# Interface Substitutions in a Minibinder Against a Thiomonas DUF302 Protein

The target is a DUF302 domain-containing protein from Thiomonas.

Target sequence: MSKFLLALAAVFVLAQGAWAQAPQVIEVRSTHTAAETLQHLEHAIQQRHLQIVAVVDHSGSAHKAGLELRPTKLVIFGNPALGTKLMQMNQQAGLGLPLKILVWEDAKHRVWLGYTNPAVFARRYDINPSAKPILIMSKALHAIAAEAAGS

Starting binder sequence: SLYDDLTDEQIENFENMIDAVDLSEDLKADVRDMEAIFDAGGLTDEDRARFRRVALAIFDTFAAQFGPLPAGFGGDREADRARFDAAIDEFFAQ

Predicted starting complex, target first:
Amino acid sequence: MSKFLLALAAVFVLAQGAWAQAPQVIEVRSTHTAAETLQHLEHAIQQRHLQIVAVVDHSGSAHKAGLELRPTKLVIFGNPALGTKLMQMNQQAGLGLPLKILVWEDAKHRVWLGYTNPAVFARRYDINPSAKPILIMSKALHAIAAEAAGS
Amino acid sequence: SLYDDLTDEQIENFENMIDAVDLSEDLKADVRDMEAIFDAGGLTDEDRARFRRVALAIFDTFAAQFGPLPAGFGGDREADRARFDAAIDEFFAQ
Repeated sequence: MSKFLLALAAVFVLAQGAWAQAPQVIEVRSTHTAAETLQHLEHAIQQRHLQIVAVVDHSGSAHKAGLELRPTKLVIFGNPALGTKLMQMNQQAGLGLPLKILVWEDAKHRVWLGYTNPAVFARRYDINPSAKPILIMSKALHAIAAEAAGS
Repeated sequence: SLYDDLTDEQIENFENMIDAVDLSEDLKADVRDMEAIFDAGGLTDEDRARFRRVALAIFDTFAAQFGPLPAGFGGDREADRARFDAAIDEFFAQ
């Protein structure tokens, strides 16, 4: 690495603090309705040639059980290449794969997307949070959620 | 102290981030200019101000593409940016 890039790396290290605790879930406020947000989310995933494995309708399941739940849907998606690289680093990472994003409406009628913070995922499975597969995961989840939110 | 205290892991972690991010053509040119300035040595106050602008632009690019930064950042972009900016001052105070 060049002297400039080493200096920049040093600044990043100095900026990192043990006192700061990363959030468990990354939340993105949507500008769309829950139904529109879900539609945009599925589209953003498909445009990236990722496979939608399942859509879990939690609020629909709640209603079938005679319970109340505001709109809540989970989209499970990914590709084998990324998942396999992560499981090669720790096979138990398979408990947290494929990737998934939750869409929900809160009590104030705001619509959100949420996903597990990739750094938190990495630490749970003793994977370096700056390993290339984790950074690929971070970039994909961020871009997909932002697009779906209308950001 | 300066960057000669970085561990091999810290260097690799930053290399991974730089390799994974898509820098604009303007920012790539800024990086090349900063590389030449650092290779020449004898940084002026203007050079340090330019470093700050380029470093913050790189931070903003990371945040825009990765979202929350890895380990040691709190996940609030504005607070993390302020901490990074303060670290630039600390780096040059060495």

All structures and binding outcomes described here are computed predictions, not measurements.

## Helix 1, helix 3 and the adjoining loop

The first trial changes binder isoleucine 11 to leucine, asparagine 16 to glutamate and phenylalanine 62 to tyrosine. Ile11 rests on target Met1 and Leu6, Asn16 hydrogen-bonds to the backbone of target Ser130 and touches Lys132, and Phe62 meets target Phe12. The modelled interaction gets weaker, leaving the starting design as the incumbent. Leu11 and Tyr62 only graze the target, while Glu16 loses the hydrogen bond, possibly because a carboxylate cannot donate one as an amide can.

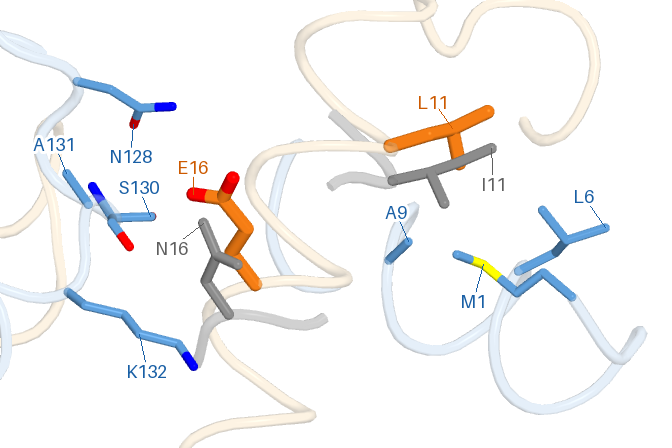
Binder asparagine 16 to glutamate and isoleucine 11 to leucine, with old side chains gray, new ones orange, and target residues including Met1, Leu6 and Ser130 blue. In every panel, a dashed line is a polar contact in that particular model; only those that persist from model to model count as bonds in the text.

The second trial converts binder isoleucine 58 to tyrosine, alanine 63 to methionine, proline 68 to lysine and leucine 69 to arginine. Ile58 lies against target Phe4 and Leu8, and Pro68 against target Ile26; the other two make only glancing contact. The set is expected to hurt. Met63 reaches target Trp19, but Tyr58 keeps only Leu8, Lys68 has no stable partner and Arg69 skims the surface. Lost nonpolar packing may outweigh the gain.

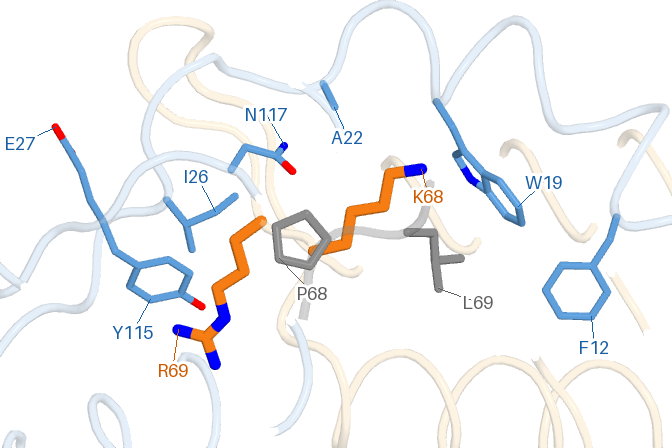
Binder proline 68 to lysine and leucine 69 to arginine, with target Phe12, Trp19, Ile26 and Glu27.

Next, binder phenylalanine 14 to methionine is combined with glycine 67 to glutamate and proline 70 to isoleucine. Phe14 sits among target Met1, Leu5, Leu8, Ala9 and Phe12, while in the loop Gly67 brushes target His142 and Pro70 meets target Pro129. The modelled interaction gets much weaker. Glu67 finds target Ile26, but Met14 gives up Leu5 and Ile70 leaves Pro129. Replacing both a glycine and a proline may distort the loop, though no substitution is isolated.

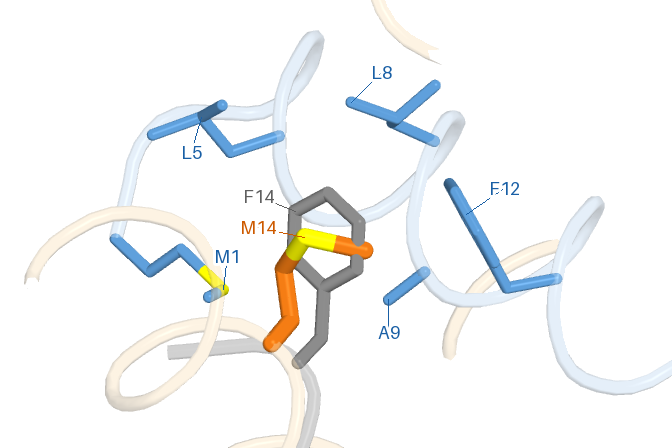
Binder phenylalanine 14 to methionine among target Met1, Leu5, Leu8, Ala9 and Phe12.

The fourth trial changes binder isoleucine 18 to phenylalanine, phenylalanine 66 to asparagine and glycine 75 to histidine. Ile18 has no regular partner, Phe66 leans on target Lys139, and Gly75 grazes target Pro23. These substitutions are expected to hurt. Phe18 reaches target Leu5, and Asn66 and His75 form backbone-mediated hydrogen bonds with target Ser138 and Gln21, respectively. However, binder Phe59 and Phe62 both leave target Phe12, a loss the added contacts may not repay.

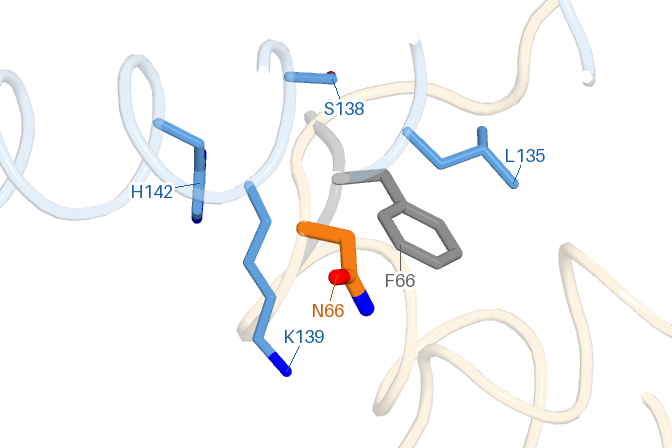
Binder phenylalanine 66 to asparagine beside target Leu135, Ser138, Lys139 and His142.

## The asparagines of helix 1

Binder asparagine 13 to alanine removes an amide that hydrogen-bonds to target Asn128 and lies against Ser130. With this substitution alone, the modelled interaction gets weaker. Ala13 scarcely reaches Ser130, and its methyl group cannot replace the hydrogen bond, which is the likely cost.

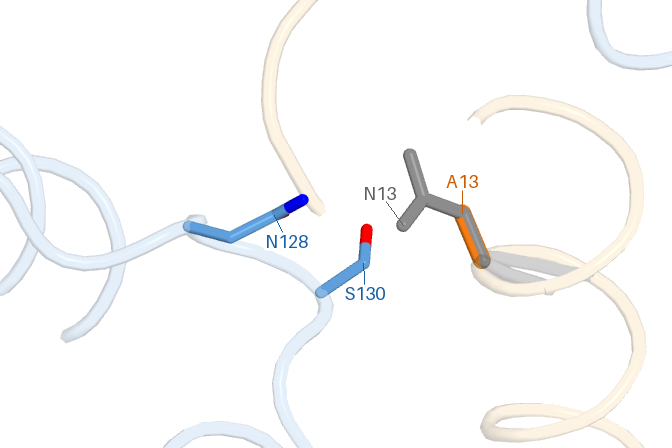
Binder asparagine 13 to alanine near target Asn128 and Ser130.

One helical turn along, binder asparagine 16 to valine replaces the residue that bonds to the target Ser130 backbone and touches Lys132. This is expected to hurt considerably. Val16 retains the Lys132 contact but, like the earlier glutamate, lacks the bond, suggesting that a donor matters here. Valine's branching may also suit the helix poorly.

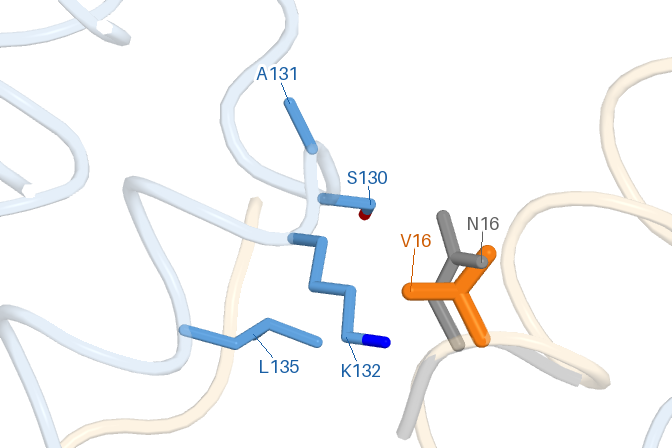
Binder asparagine 16 to valine beside target Ser130, Ala131, Lys132 and Leu135.

## Around the target's N-terminal helix

The seventh trial changes binder alanine 55 to lysine, at a helix 3 site that lightly touches target Leu8. A much weaker modelled interaction results. Lys55 presses against Leu8, while binder Phe14 loses target Leu5 and the loop loses backbone bonds to target Gln16 and Gly17. A long, charged side chain probably disrupts this nonpolar region.

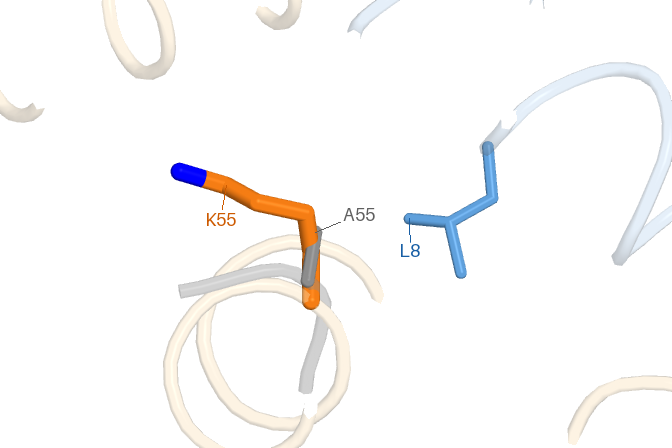
Binder alanine 55 to lysine next to target Leu8.

Binder phenylalanine 14 to tryptophan then arrives with alanine 64 to glutamine and phenylalanine 73 to leucine. Phe14 occupies the patch around target Leu5 and Leu8, the Ala64 backbone bonds to target His142, and Phe73 covers target Phe12, Ala15 and Gln16. The modelled interaction is essentially unchanged, and the incumbent stays. Trp14 hydrogen-bonds to the backbone of Leu5, Gln64 preserves the His142 bond, and Leu73 shifts to target Trp19. Gains and losses may cancel.

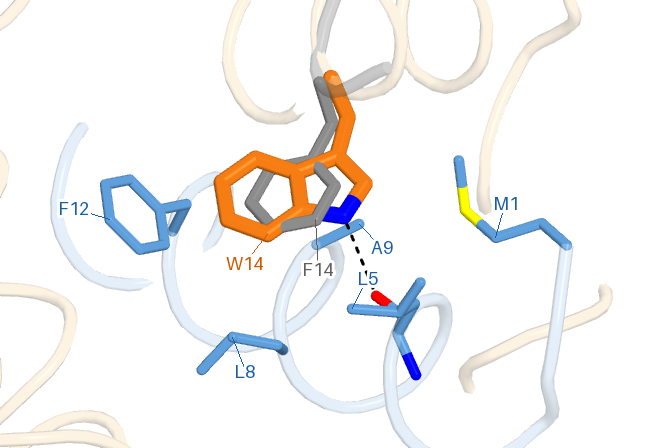
Binder phenylalanine 14 to tryptophan among target Met1, Leu5, Leu8, Ala9 and Phe12.

The ninth trial makes one substitution, binder phenylalanine 14 to leucine, where the ring contacts target Met1, Leu5, Leu8, Ala9 and Phe12. The modelled interaction gets stronger, and this design becomes the incumbent. Leu14 keeps those partners except Met1. Elsewhere, binder Glu9 gains a hydrogen bond to target Asn128, and binder Phe66 settles against target Leu135 and Ser138. A smaller hydrophobic residue with a strong helical preference may let the surrounding interface seat better.

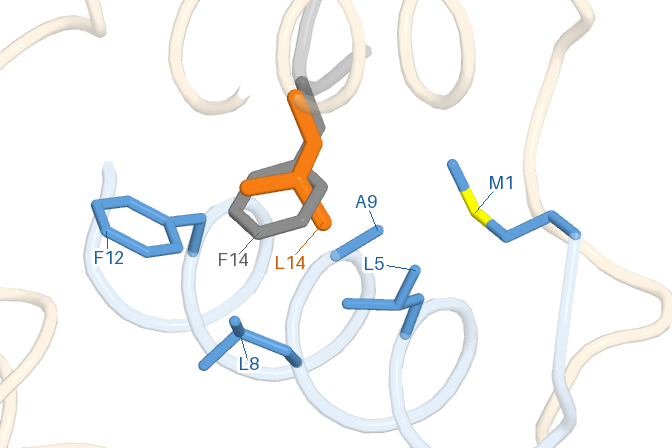
Binder phenylalanine 14 to leucine among target Met1, Leu5, Leu8, Ala9 and Phe12.

On this background, the tenth trial changes binder tyrosine 3 to leucine, isoleucine 11 to methionine, phenylalanine 38 to lysine and phenylalanine 59 to leucine. Tyr3 touches target Leu6 and Ala7; Ile11, target Met1 and Leu6; Phe38, target Lys3, Phe4 and Ala7; and Phe59, target Phe12. The combination is expected to hurt severely. The binder cannot be placed reliably, so its new contacts are unknown. Stripping aromatic surface and introducing a positive charge near target Lys3 are both plausible causes.

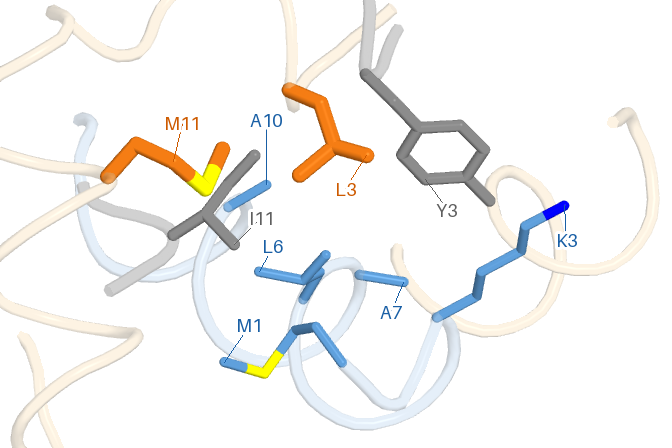
Binder tyrosine 3 to leucine and isoleucine 11 to methionine, with target Met1, Lys3, Leu6 and Ala7.

The next trial returns binder leucine 14 to phenylalanine and changes asparagine 13 to serine, alanine 20 to glycine and phenylalanine 84 to methionine. Binder Leu14 and Phe84 both lie along the target's N-terminal helix, Asn13 bonds to target Asn128, and Ala20 contacts target Leu135 and Lys139. The modelled interaction becomes far weaker. Phe14 regains target Met1 and Met84 keeps its predecessor's partners, but Ser13 loses the bond and Gly20 loses Leu135. The earlier single substitutions suggest that positions 13 and 14 both contribute.

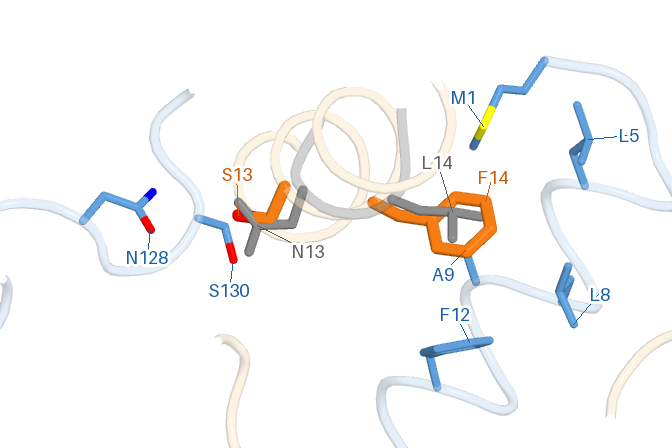
Binder leucine 14 to phenylalanine and asparagine 13 to serine, with target Leu5, Leu8, Phe12, Asn128 and Ser130.

In the twelfth trial, binder leucine 6 to tyrosine accompanies asparagine 13 to tyrosine and phenylalanine 51 to aspartate. Binder Leu6 meets the target's own Leu6, Ala9 and Ala10, Asn13 bonds to target Asn128, and Phe51 covers target Phe4, Ala7 and Val11. Together they are expected to hurt greatly, and no dependable arrangement of the complex emerges. Without contacts to inspect, one reasonable inference is that aspartate is costly to bury against so nonpolar a face, although either tyrosine could also interfere.

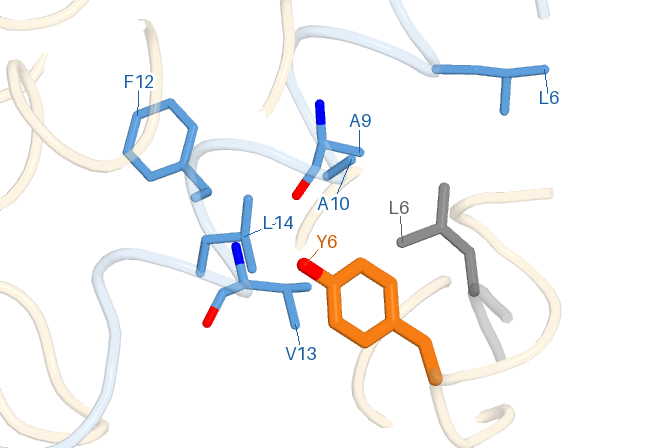
Binder leucine 6 to tyrosine, overlaid on the incumbent's pose beside target Leu6, Ala9, Ala10 and Val13.

## The binder's loops and neighbouring helices

Binder tyrosine 3 to glutamate replaces a ring resting on target Leu6 and Ala7. The modelled interaction hardly changes, and the substitution is not kept. Glu3 still touches target Leu6, and binder Leu2 now contacts both of the ring's former partners, which may compensate.

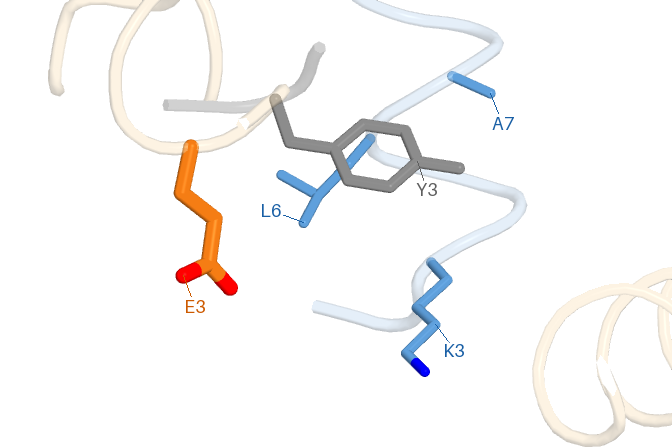
Binder tyrosine 3 to glutamate near target Lys3, Leu6 and Ala7.

The fourteenth trial repeats binder tyrosine 3 to glutamate alongside isoleucine 11 to lysine, phenylalanine 66 to valine and glycine 74 to serine. Tyr3 and Ile11 share target Leu6, Phe66 spans target Leu135, Ser138 and Lys139, and Gly74 skims the target loop around Gln21. The set is expected to help, and all four substitutions enter the incumbent. Glu3 retains target Leu6, and Lys11 keeps both it and Met1, presumably through its hydrocarbon stem. Val66 leaves Leu135 but adds a backbone hydrogen bond to Ser138, while Ser74 remains peripheral. That bond may contribute, but it also appeared with Asn66 in an unfavorable combination, so the source of the gain is unresolved.

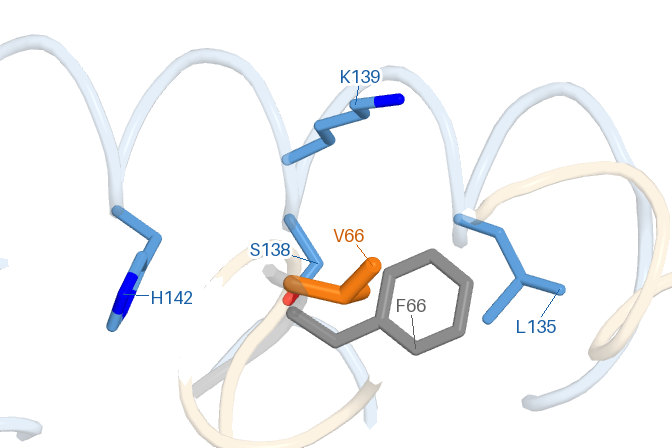
Binder phenylalanine 66 to valine beside target Leu135, Ser138, Lys139 and His142.

Binder serine 74 to threonine adds a methyl group to a residue that only brushes target Gln21 and Pro23. Little difference is expected, and serine stays. Thr74 makes the same faint contacts, consistent with a position at the edge of the interface.

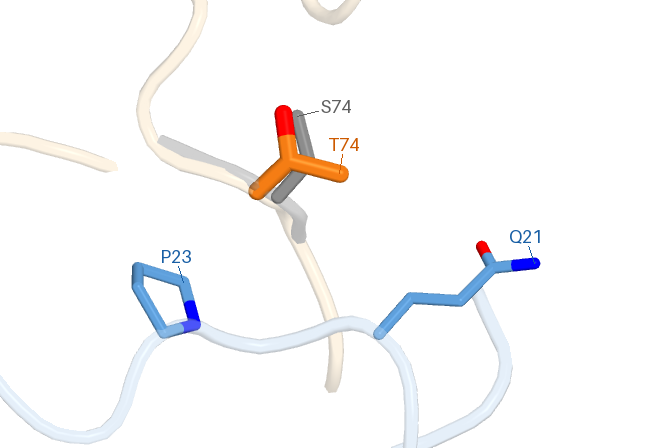
Binder serine 74 to threonine near target Gln21 and Pro23.

The sixteenth trial changes binder aspartate 22 to histidine, arginine 83 to lysine and phenylalanine 91 to leucine. Asp22 forms a salt bridge with target Lys139, Arg83 bonds to the backbone of target Ala15 and Gln16, and Phe91 covers target Ala7, Ala10 and Val11. The modelled interaction stays about level, so the incumbent remains. His22 has no lasting contact, Lys83 bonds to target Gln21, and Leu91 trades Ala10 for target Leu14. Either the salt bridge contributes little or the other substitutions offset its loss.

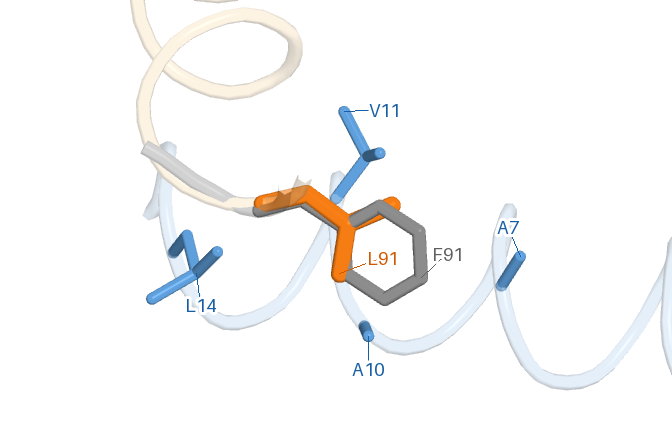
Binder phenylalanine 91 to leucine against target Ala7, Ala10, Val11 and Leu14.

Next come binder serine 1 to proline, aspartate 19 to glutamate and alanine 71 to glycine. Ser1 has no consistent partner, Asp19 only just reaches target Lys132, and Ala71 rests on target Gln16. The modelled interaction gets stronger, and all three are carried forward. Pro1 remains free, Glu19 forms a salt bridge with Lys132, and Gly71 bonds backbone to backbone with target Gly17. Binder Leu2 also moves onto target Ala10, Val13 and Leu14. Glutamate's longer reach, glycine's flexibility and the shifted terminus could each contribute.

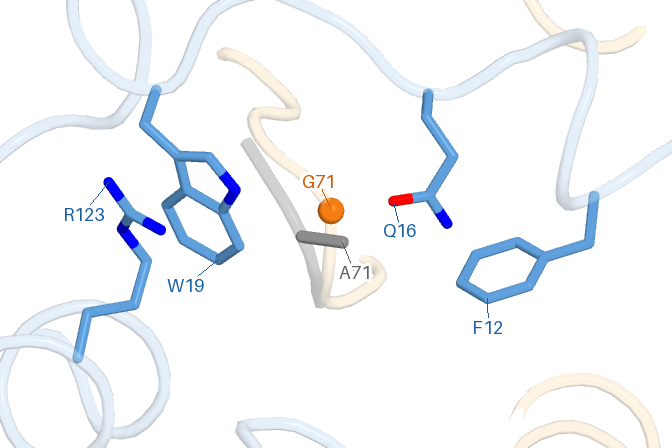
Binder alanine 71 to glycine, with target Phe12, Gln16, Trp19 and Arg123.

The eighteenth trial changes binder leucine 2 to isoleucine, isoleucine 58 to glutamate and alanine 63 to arginine. Leu2 lies on target Ala10, Val13 and Leu14, Ile58 on target Phe4 and Leu8, and Ala63 grazes target His142. These substitutions are expected to hurt substantially. Ile2 and Arg63 make only marginal contact, and Glu58 holds neither Phe4 nor Leu8. A charge facing this hydrophobic patch is a likely liability, though the lost packing at position 2 may also matter.

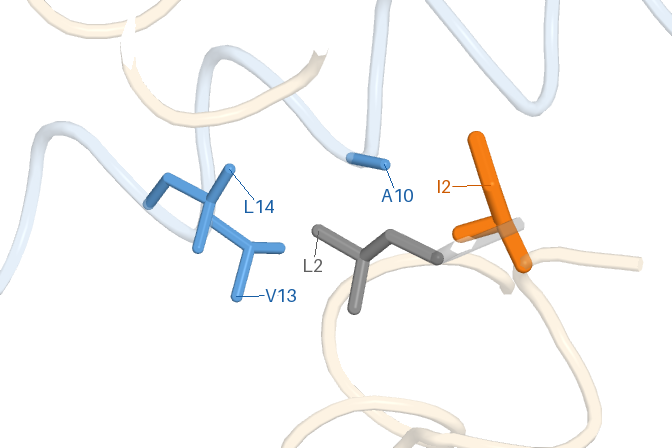
Binder leucine 2 to isoleucine near target Ala10, Val13 and Leu14.

## The interface as a whole

The best design is the incumbent from the seventeenth trial, whose modelled interaction is much stronger than that of the start and whose interface is confidently predicted. It carries the new binder residues Pro1, Glu3, Lys11, Leu14, Glu19, Val66, Gly71 and Ser74.

Final binder sequence: PLEDDLTDEQKENLENMIEAVDLSEDLKADVRDMEAIFDAGGLTDEDRARFRRVALAIFDTFAAQVGPLPGGFSGDREADRARFDAAIDEFFAQ

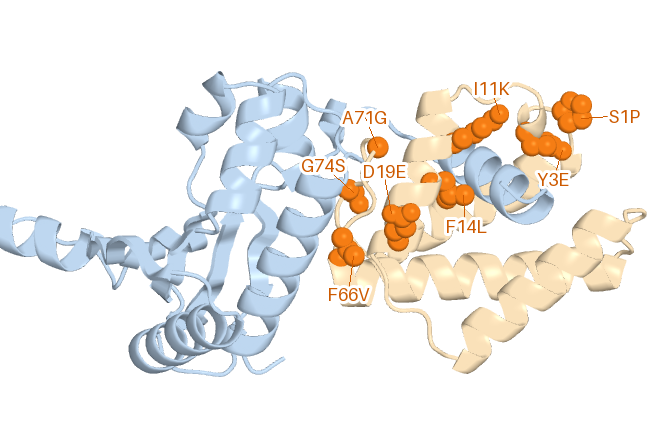
The whole final complex, with the target pale blue, the binder pale orange and the side chains that differ from the start as orange spheres.

The predictions favor a binder that surrounds the target's N-terminal helix with nonpolar side chains. Binder Phe38, Phe51 and Ile58 gather around target Phe4, while binder Phe84, Ile88 and Phe91 cover target Val11. At binder position 14, facing target Leu5 and Leu8, leucine is preferred to phenylalanine.

They also favor precise polar contacts beside this core, most clearly from the amides of binder Asn13 and Asn16 to target Asn128 and the Ser130 backbone. Glutamate at binder position 19, valine at 66 and glycine at 71 are supported only as parts of combinations, while positions 3 and 74 tolerate some variation. The predictions argue against removing either amide or placing lysine at binder position 55 and, less directly, against charges at 38, 51 and 58 or the loss of the loop prolines at 68 and 70.